The starting design is a nanobody modelled against the serine/threonine protein phosphatase PrpC from Pseudobutyrivibrio. Its CDR3 pairs with a target strand, while CDR2 and the framework rest against nearby loops and helices.

Target sequence: MSYKTDVNTDIGTKKEVNQDSLLVKQGKTAAGDVVCVACLCDGMGGLSQGEMASSSFVRRIDEWFRNELPGALSKEEKTEELSANDMDNKSLKQVQIQLNLIVQQMNEKLKEYGRTQGFRIGTTVVMMVIVNDEYLVMNVGDSRAYVFTNSQIGLLTHDHSYVQQQMDLGKMTYEEAVNSDKKSILLQCIGASEEVKPDFYTGSCNKGENYLLCSDGLWRKLDPNEIVKIAAQRDGLKKLTELVKNRGETDNISGLLISI

Starting nanobody: QVQLVESGGALVQPGGSLRLSCAASGFPFDSESTSWYRQAPGKEREWVAAITNAGGTTSYEDSVKGRFTISRDDARNTVYLQMNSLKPEDTAVYYCARIEGVRNIRWFYWGQGTQVTVSS

The two are predicted to dock like this:
């Protein structure tokens, strides 16, 4: 049985290139485990350079899904060597190891490409892996993952941004952050950071929950209660996209919805 | 279990003052922010003011700066919005909203609202 998904990506009102890249893949293992992978990358760089960065990451995840993930989900091949986080699901611990290695490899590849081309490029990633209703979320940057029902919404990810750091210190309110002239300053992104330390979050999916992965072009001009009211409706992501455009959003606008 | 309750909304004349209260229950009270929003009939909900729990940093939407003051009383677990020099355009339902971290998820909460009407 597969999960219901919806995807929307929009170049927006001002950009010449859509530098967001998205991927949704579903399948079953030989043992019959249901797997869903969703990945959203927000690319950064002049002209098509950010699109190259985000799409390269998504293609690497597609390759990983086909060629490496089956091994991570095999119990005979797992190890406990990286158990500092005390994850209950051993398959997701192996998935976390593989994803961290991919992030490190892609960071180095994109840094080298930027160095040879004489500019900086990079991408955020927010990614969700579900195996039999257990999830792993990975984040680098300020794209986001939310969980919501028809009455409640929570933010799973913590932005790697200057303004989020200021909020953590109590020096900036949420509204100041979304309206700041420093709102786009990232503290981490793949390809432009010296070191990248992805955040990983785990949990269980419950019936009636929805998960929204989105770029800052979607979330920055939305009230969280609007996500609750609109995102899971028919054409909900398109409705949200038009709403943020009407509010003056000029960036690429992307969302990926998984309904449990 | 978690609840935000707004109070203090009333009918007032232009130039008058009101103090709104947002009482919170069921929250762990050590690292969240509280915001006030308002919604006038036929209009989009808009942010008004916010205060962080850590450091007590405040911020205000431009049209209310100098007239509205947000403050907090930790002993009563309550956030206030002091509204002075009220204008007819301040007429709206005022909502309190809060962000609270629980088990690595930052949950968004909001109350039912309190009506403020400014008219002669």
């Amino acid at each position: 049985m597969s999960y219901k998904t919806d995807v929307n990506t929009d170049i927006g009102t001002k950009k010449e290139v859509n530098q967001d890249s998205l991927l949704v893949k579903q399948g079953k293992t030989a043992a019959g485990d249901v797997v869903c992978v969703a990945c959203l990358c927000d690319g950064m760089g002049g002209l098509s350079q950010g699109e190259m960065a985000s799409s390269s990451f998504v293609r690497r995840i597609d390759e990983w899904f086909r060629n490496e993930l089956p091994g991570a989900l095999s119990k005979e091949e797992k190890t406990e060597e990286l158990s500092a986080n005390d994850m209950d699901n051993k398959s997701l611990k192996q998935v976390q190891i593989q994803l961290n290695l991919i992030v490190q490899q892609m960071n180095e590849k994109l840094k080298e490409y930027g160095r040879t081309q004489g500019f900086r490029i990079g991408t955020t990633v927010v990614m969700m892996v579900i195996v039999n209703d257990e999830y792993l979320v990975m984040n680098v940057g300020d794209s986001r993952a939310y969980v919501f029902t028809n009455s409640q919404i929570g933010l799973l990810t913590h932005d790697h941004s200057y303004v989020q750091q200021q909020m953590d210190l109590g020096k900036m309110t949420y509204e100041e952050a979304v309206n700041s002239d420093k709102k786009s300053i990232l503290l981490q992104c793949i390809g432009a950071s010296e070191e990248v330390k992805p955040d990983f979050y785990t949990g269980s999916c419950n019936k009636g929950e929805n998960y929204l992965l989105c770029s800052d072009g979607l979330w920055r001009k939305l009230d969280p209660n609007e996500i609750v009211k609109i995102a899971a409706q028919r054409d909900g992501l398109k409705k949200l996209t038009e709403l943020v455009k009407n509010r003056g959003e000029t960036d690429n606008i992307s969302g990926l919805l998984i309904s449990i | 279990q978690v609840q935000l309750v707004e109070s203090g909304g009333a009918l007032v004349q232009p130039g008058g003052s009101l103090r709104l209260s947002c009482a919170a229950s069921g929250f762990p009270f050590d690292s969240e922010s509280t915001s006030w929003y308002r919604q006038a009939p036929g209009k989009e909900r808009e942010w008004v003011a916010a205060i962080t729990n850590a450091g007590g940093t405040t911020s205000y939407e431009d049209s209310v700066k100098g007239r509205f003051t947000i403050s907090r009383d930790d002993a009563r677990n309550t956030v206030y919005l002091q509204m002075n020099s009220l204008k007819p355009e301040d007429t709206a339902v005022y909502y309190c909203a809060r962000i609270e971290g629980v088990r690595n998820i930052r949950w968004f909460y909001w109350g039912q609202g309190t009506q403020v009407t400014v008219s002669s």

Numbering is sequential along each chain and follows no antibody scheme. Binder R106 and F108 form backbone hydrogen bonds with target L155 and I153, and CDR2 covers the target from G170 to E176. All structures and binding effects here are computed predictions, not experimental measurements. Each candidate mutates the working design, the best one so far.

## Candidate 1

Binder W107 packs against target V147, Q152, I153 and G154, and binder F108 against I153, L155 and P224. What do W107Y and F108Y do?

Prediction: The pair ranks lower and is dropped. Backbone pairing with I153 survives, but Y107 loses V147 and Y108 loses L155. The more polar tyrosines probably cover this hydrophobic surface less well.

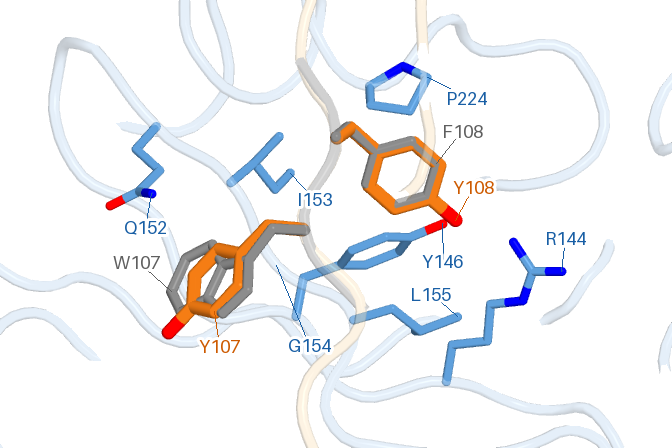
W107Y and F108Y near target I153, L155 and P224, with old side chains gray, new ones orange and target residues blue. Dashes in these pictures mark polar contacts in a single prediction; the text counts only contacts that most of the models share.

## Candidate 2

Binder T57 hydrogen-bonds to the target's G170 backbone and lies against K171, while binder T58 grazes T173 and E176. How do T57N and T58L fare?

Prediction: Predicted binding is about the same, so the starting design stays. N57 bonds to the K171 backbone instead, apparently an even exchange, and L58 hardly reaches E176.

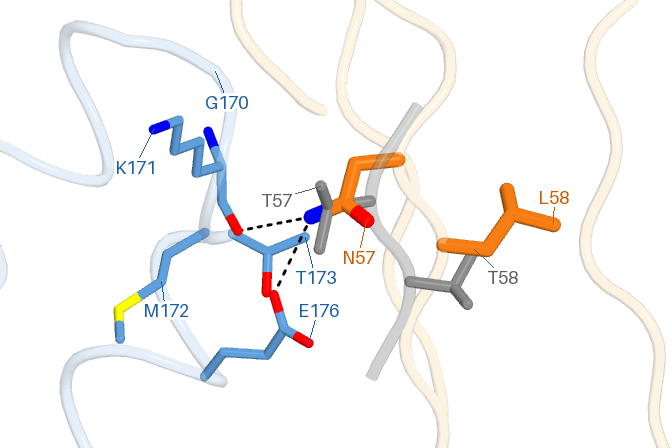
T57N and T58L beside target G170, K171 and E176.

## Candidate 3

Binder A50 sits against target T173. Binder R106 rests on target L155 and hydrogen-bonds to Q164. What follows from A50H with R106F?

Prediction: The mutations are predicted to destabilize the complex greatly and are discarded. No reliable pose emerges. Histidine may crowd T173, and phenylalanine cannot make arginine's side-chain hydrogen bond, but either mutation could be responsible.

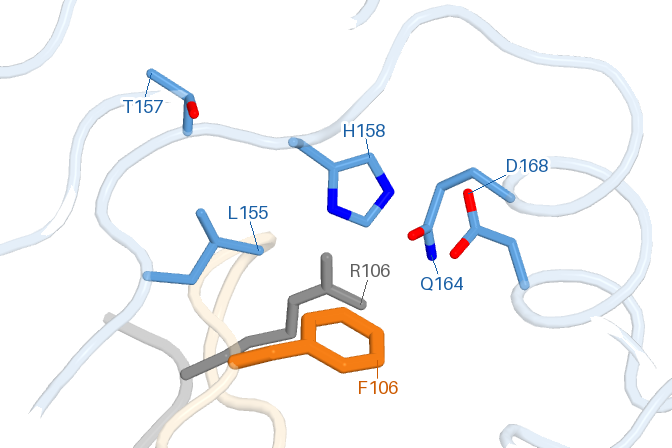
R106F near target L155, H158 and Q164.

## Candidate 4

In CDR2, I51 skims target T173, while S59 hydrogen-bonds to it and touches E176. In CDR3, I105 meets target G154 and L156, and W107 covers the patch around V147. What about I51T, S59M, I105E and W107P?

Prediction: This candidate ranks far lower and is set aside, with no trustworthy placement on the target. Proline could distort the paired strand, glutamate brings charge to a hydrophobic contact, and methionine removes a bonding hydroxyl. Their effects cannot be separated.

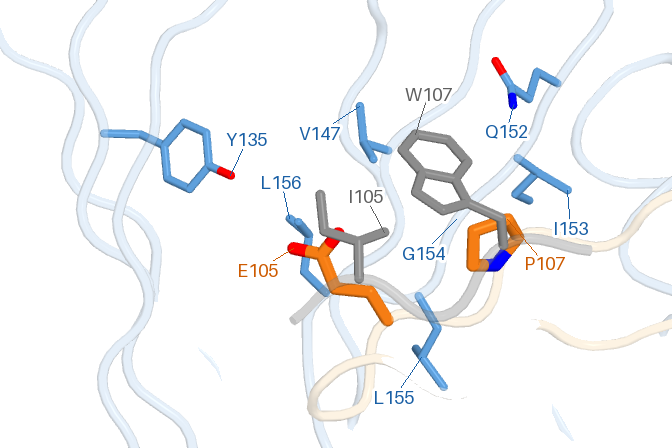
I105E and W107P, overlaid on the earlier design's pose, near target V147, G154 and L156.

## Candidate 5

Binder A54 and G55 brush target G170, binder N104 brushes L155 and L156, and binder I105 packs against G154 and L156. How does the complex respond to A54L, G55H, N104L and I105L?

Prediction: Predicted binding is much weaker, and none is kept. The pose is too uncertain for contacts to explain why. Glycine and asparagine often support tight turns, so replacing them might reshape the loops.

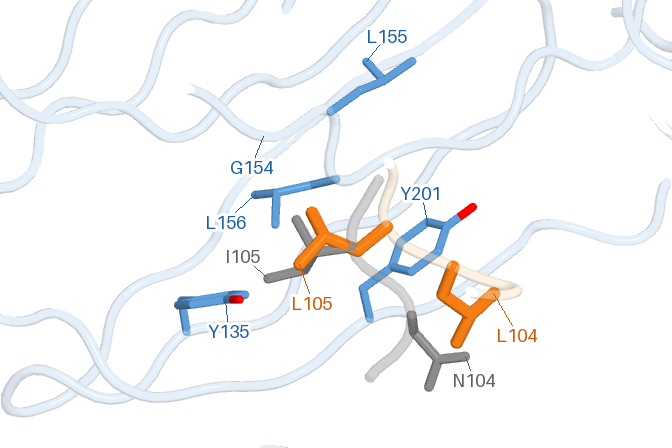
N104L and I105L near target G154, L155 and L156.

## Candidate 6

E32, in CDR1, has no lasting target contact, while T57, in CDR2, engages target G170 and K171. What is the effect of E32I and T57R?

Prediction: The pair is predicted to stabilize the complex and enters the working design. R57 bonds to the K171 backbone, lies along K171, M172 and E176, and forms a salt bridge with E176. Binder R106 also gains a bond to the target's T157 backbone. Since I32 remains out of contact, arginine's reach and charge are the likelier explanation.

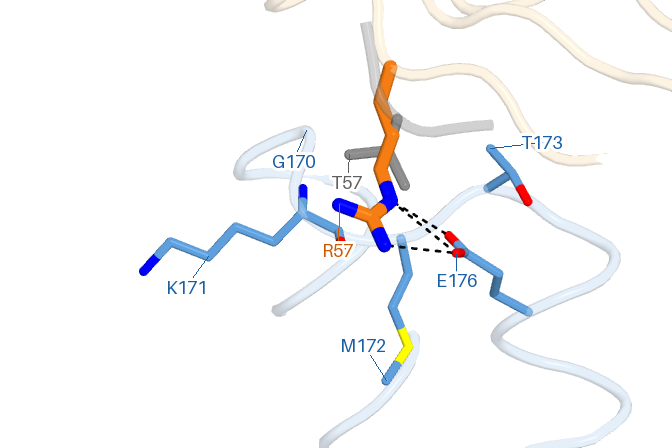
T57R beside target K171, M172 and E176.

## Candidate 7

Binder A54 lies near target G170, and E100, in CDR3, makes no steady contact. Where do A54I and E100D rank?

Prediction: They rank about level with the working design and are not adopted. I54 now packs against G170, but a glycine probably offers little surface to bury. D100 stays off the target.

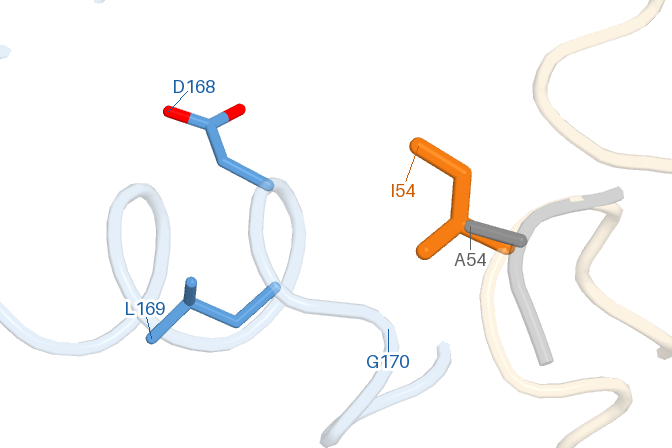
A54I near target D168, L169 and G170.

## Candidate 8

Binder S59 hydrogen-bonds to target T173, and binder W107 reaches target V147. What happens with S59N and W107Y?

Prediction: The candidate is predicted to bind worse and is dropped. N59 keeps E176 but loses T173, Y107 misses V147, and binder F108 leaves target L155. A new hydrogen bond from binder Y109 to target Q152 apparently cannot repay these losses.

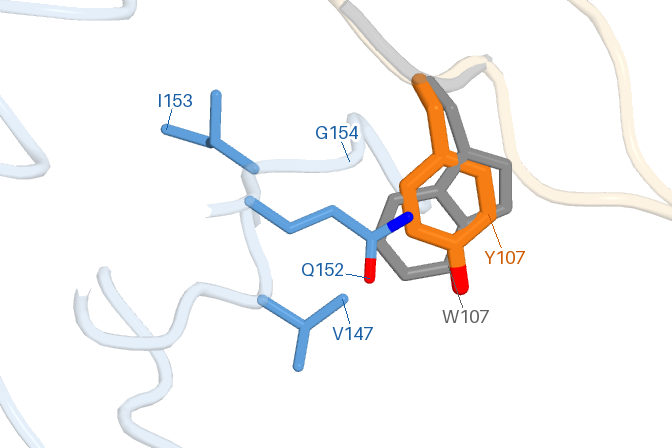
W107Y among target V147, Q152, I153 and G154.

## Candidate 9

In CDR2, T52 touches target T173 and R57 pairs with E176. In CDR3, R106 and F108 hold the target strand at L155 and I153. What comes of T52V, R57I, R106F and F108N?

Prediction: The set ranks far lower and is rejected. No dependable pose is found. Removing both arginines' polar interactions along with F108's aromatic ring plausibly undermines both loops' hold.

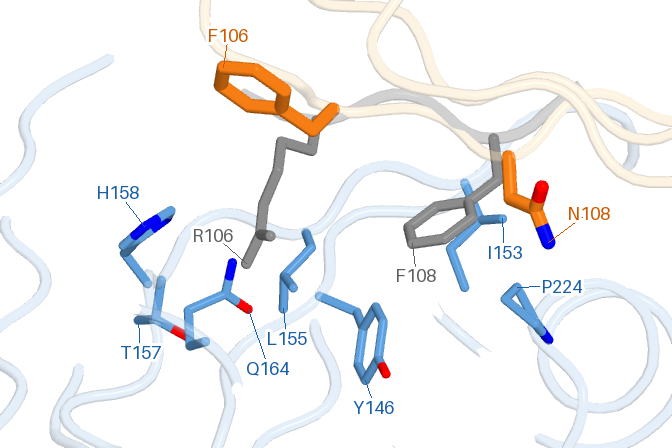
R106F and F108N, overlaid on the earlier design's pose, near target I153, L155, Q164 and P224.

## Candidate 10

Neither F29 nor I32, both in CDR1, touches the target consistently. What do F29R and I32E change?

Prediction: Predicted binding hardly moves, and the working design stands. Both new residues remain outside the interface, though contacts shift elsewhere. Restoring E32 without evident cost supports R57 as the source of candidate 6's gain.

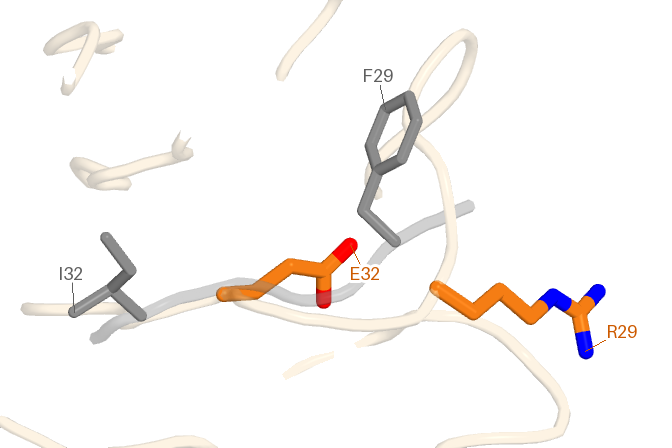
F29R and I32E, with no target residue close enough to be drawn.

## Candidate 11

Binder R106 packs against target L155 and H158 and bonds to Q164 and the T157 backbone. Binder Y109 only grazes target Q152. How do R106K and Y109F compare?

Prediction: The ranking is essentially unchanged, and neither is carried forward. K106 keeps the backbone pairing and packing with L155 and hydrogen-bonds to H158, while F109 still grazes Q152. Another long, positive side chain seems able to serve at 106.

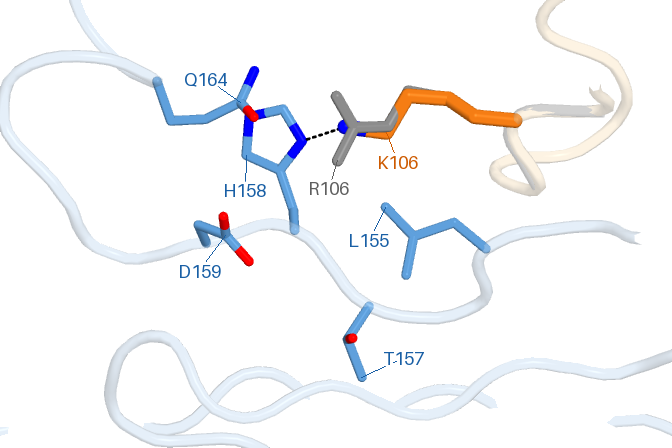
R106K beside target L155, H158 and Q164.

## Candidate 12

Binder I105 rests on target G154 and L156, and binder F108 on I153, L155 and P224. What results from swapping their side chains through I105F and F108I?

Prediction: The swap is predicted to destabilize the complex severely and is discarded. The binder cannot be placed with confidence. Because overall composition is unchanged, shape probably matters at one or both positions, beyond hydrophobicity alone.

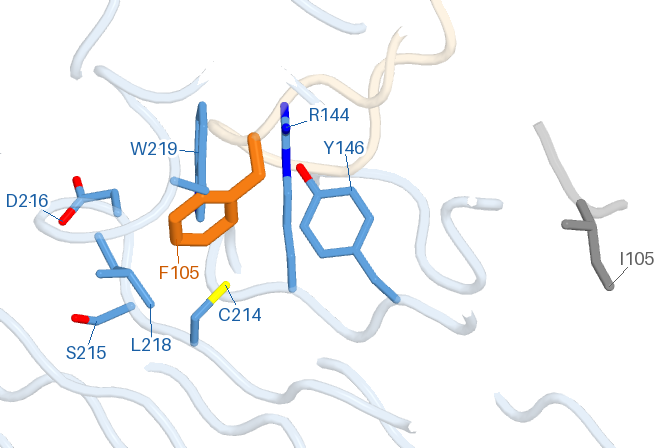
I105F, overlaid on the earlier design's pose, with target R144, Y146, L218 and W219.

## Candidate 13

Binder R57 forms a salt bridge with target E176, and binder S59 hydrogen-bonds to T173. What do R57Q and S59Q do?

Prediction: Predicted binding is far weaker, so both are dropped. Q57 merely touches K171, and Q59 only E176. The likely cost is the lost salt bridge, together with the hydrogen bonds to T173 and the K171 backbone.

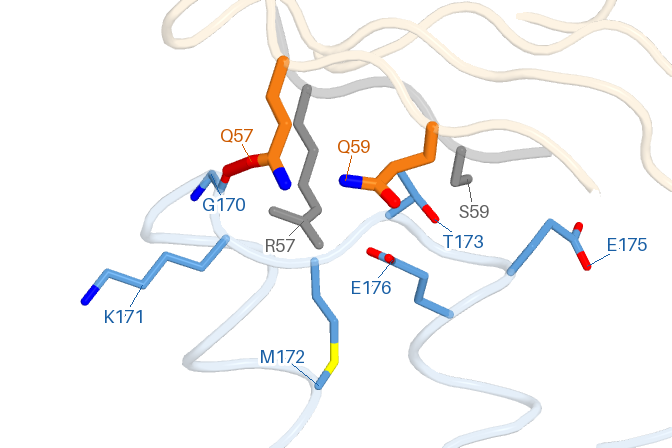
R57Q and S59Q near target K171, T173 and E176.

## Candidate 14

Starting again from binder R57 on target E176 and binder S59 on T173, how do R57Q and S59R fare?

Prediction: This pair ranks lower than the working design and is not kept. Q57 scarcely meets the target, while R59 takes over the E176 salt bridge and touches T173 without a hydrogen bond. That charge pairing may explain why the loss is milder than with Q59.

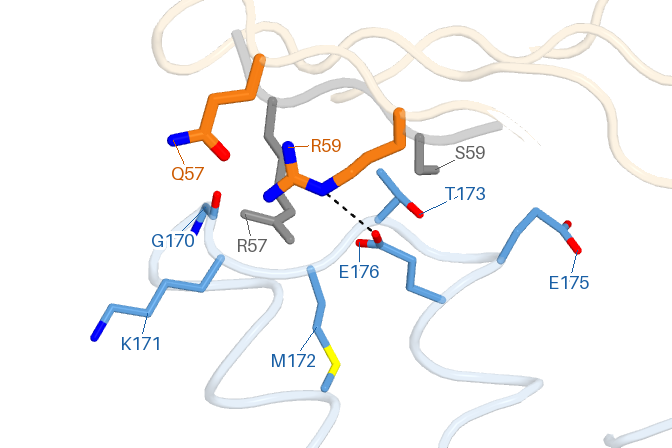
R57Q and S59R near target K171, T173 and E176.

## Candidate 15

The side chain of binder R106 engages target L155, T157, H158 and Q164, and binder W107 spans V147 and Q152 to G154. What is expected from R106S with W107Y?

Prediction: The candidate is predicted to bind far worse and is set aside. S106 retains only the backbone bond to L155, and Y107 again loses V147. Packing also thins at binder R57, S59 and F108, despite some new contacts elsewhere. Strand pairing seems insufficient without large side chains supporting it.

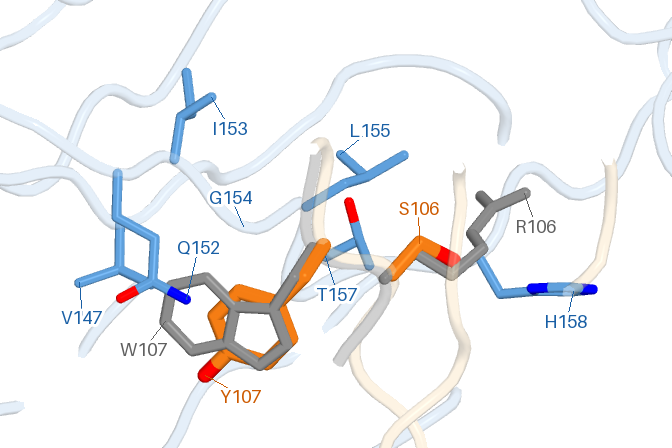
R106S and W107Y near target V147, L155 and H158.

## Candidate 16

E100 and G101 lie in CDR3, and neither has a steady target contact. What follows from E100D and G101L?

Prediction: Predicted binding is stronger, and both join the working design. Neither new residue holds the target. Binder R106 gains a hydrogen bond to target H158 and binder F108 loses L155, so contacts offer no clear explanation. E100D made little difference in candidate 7, hinting that leucine may help by restricting a flexible loop.

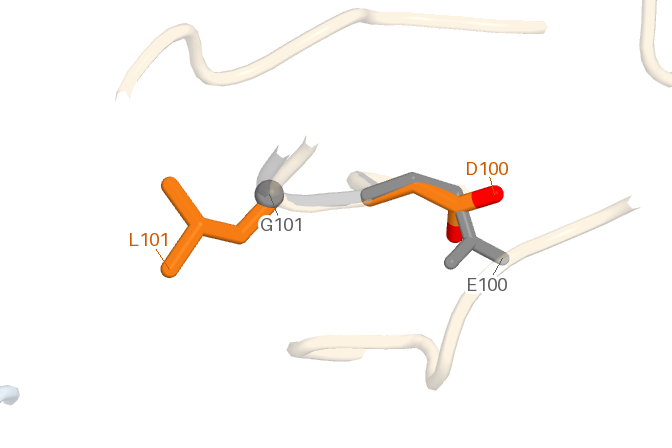
E100D and G101L, with no target residue near enough to appear.

## Candidate 17

Binder T52 packs against target T173, while its CDR2 neighbour A54 and CDR1's F29 and T34 make no lasting contact. How do F29S, T34L, T52A and A54I rank?

Prediction: They rank higher and are all kept. A52 still meets T173, I54 packs against target G170, and S29 and L34 stay off the target. A54I brought no clear gain in candidate 7, so the benefit may involve a roomier fit at 52 or altered loop support, though no mutation is isolated.

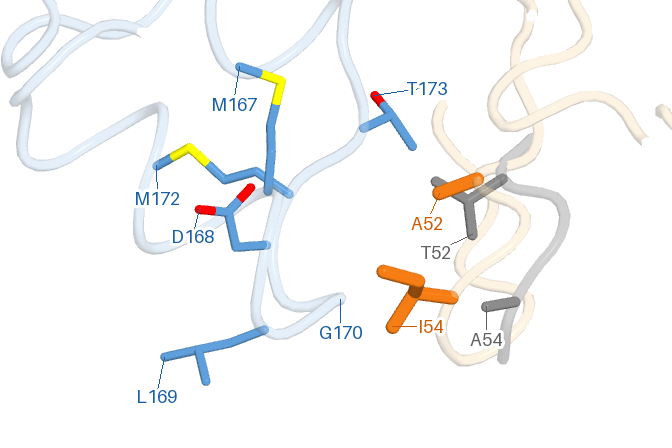
T52A and A54I near target G170, M172 and T173.

## The resulting design

Candidate 17 is the best overall and is predicted to bind far better than the start. It carries F29S, E32I, T34L, T52A, A54I, T57R, E100D and G101L.

Final sequence: QVQLVESGGALVQPGGSLRLSCAASGFPSDSISLSWYRQAPGKEREWVAAIANIGGRTSYEDSVKGRFTISRDDARNTVYLQMNSLKPEDTAVYYCARIDLVRNIRWFYWGQGTQVTVSS

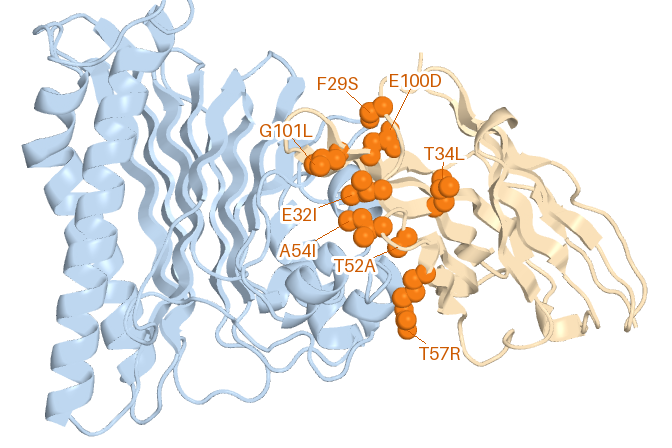
The final complex, with the target pale blue, the binder pale orange and side chains that differ from the start as orange spheres.

## What the target wants

The predictions favor a CDR3 that pairs its backbone with target I153 and L155 and covers the surrounding hydrophobic surface with I105, W107 and F108. Binder position 106 suits a long, positive hydrogen-bond donor, either arginine or lysine.

In CDR2, they favor arginine at 57 to reach target E176, serine at 59 to bond with T173, and small residues at 50 and 52. The framework, never varied here, completes the interface: Y37 and W47 meet target E175, E44 pairs with R247, and W110 rests on P224 and N225.

Candidates rank lower when they shrink W107, replace F108 or S59, or remove the charge at 57 or 106, although each of these changes comes with other mutations. Positions outside the interface, such as 29, 32, 100 and 101, appear safer to vary.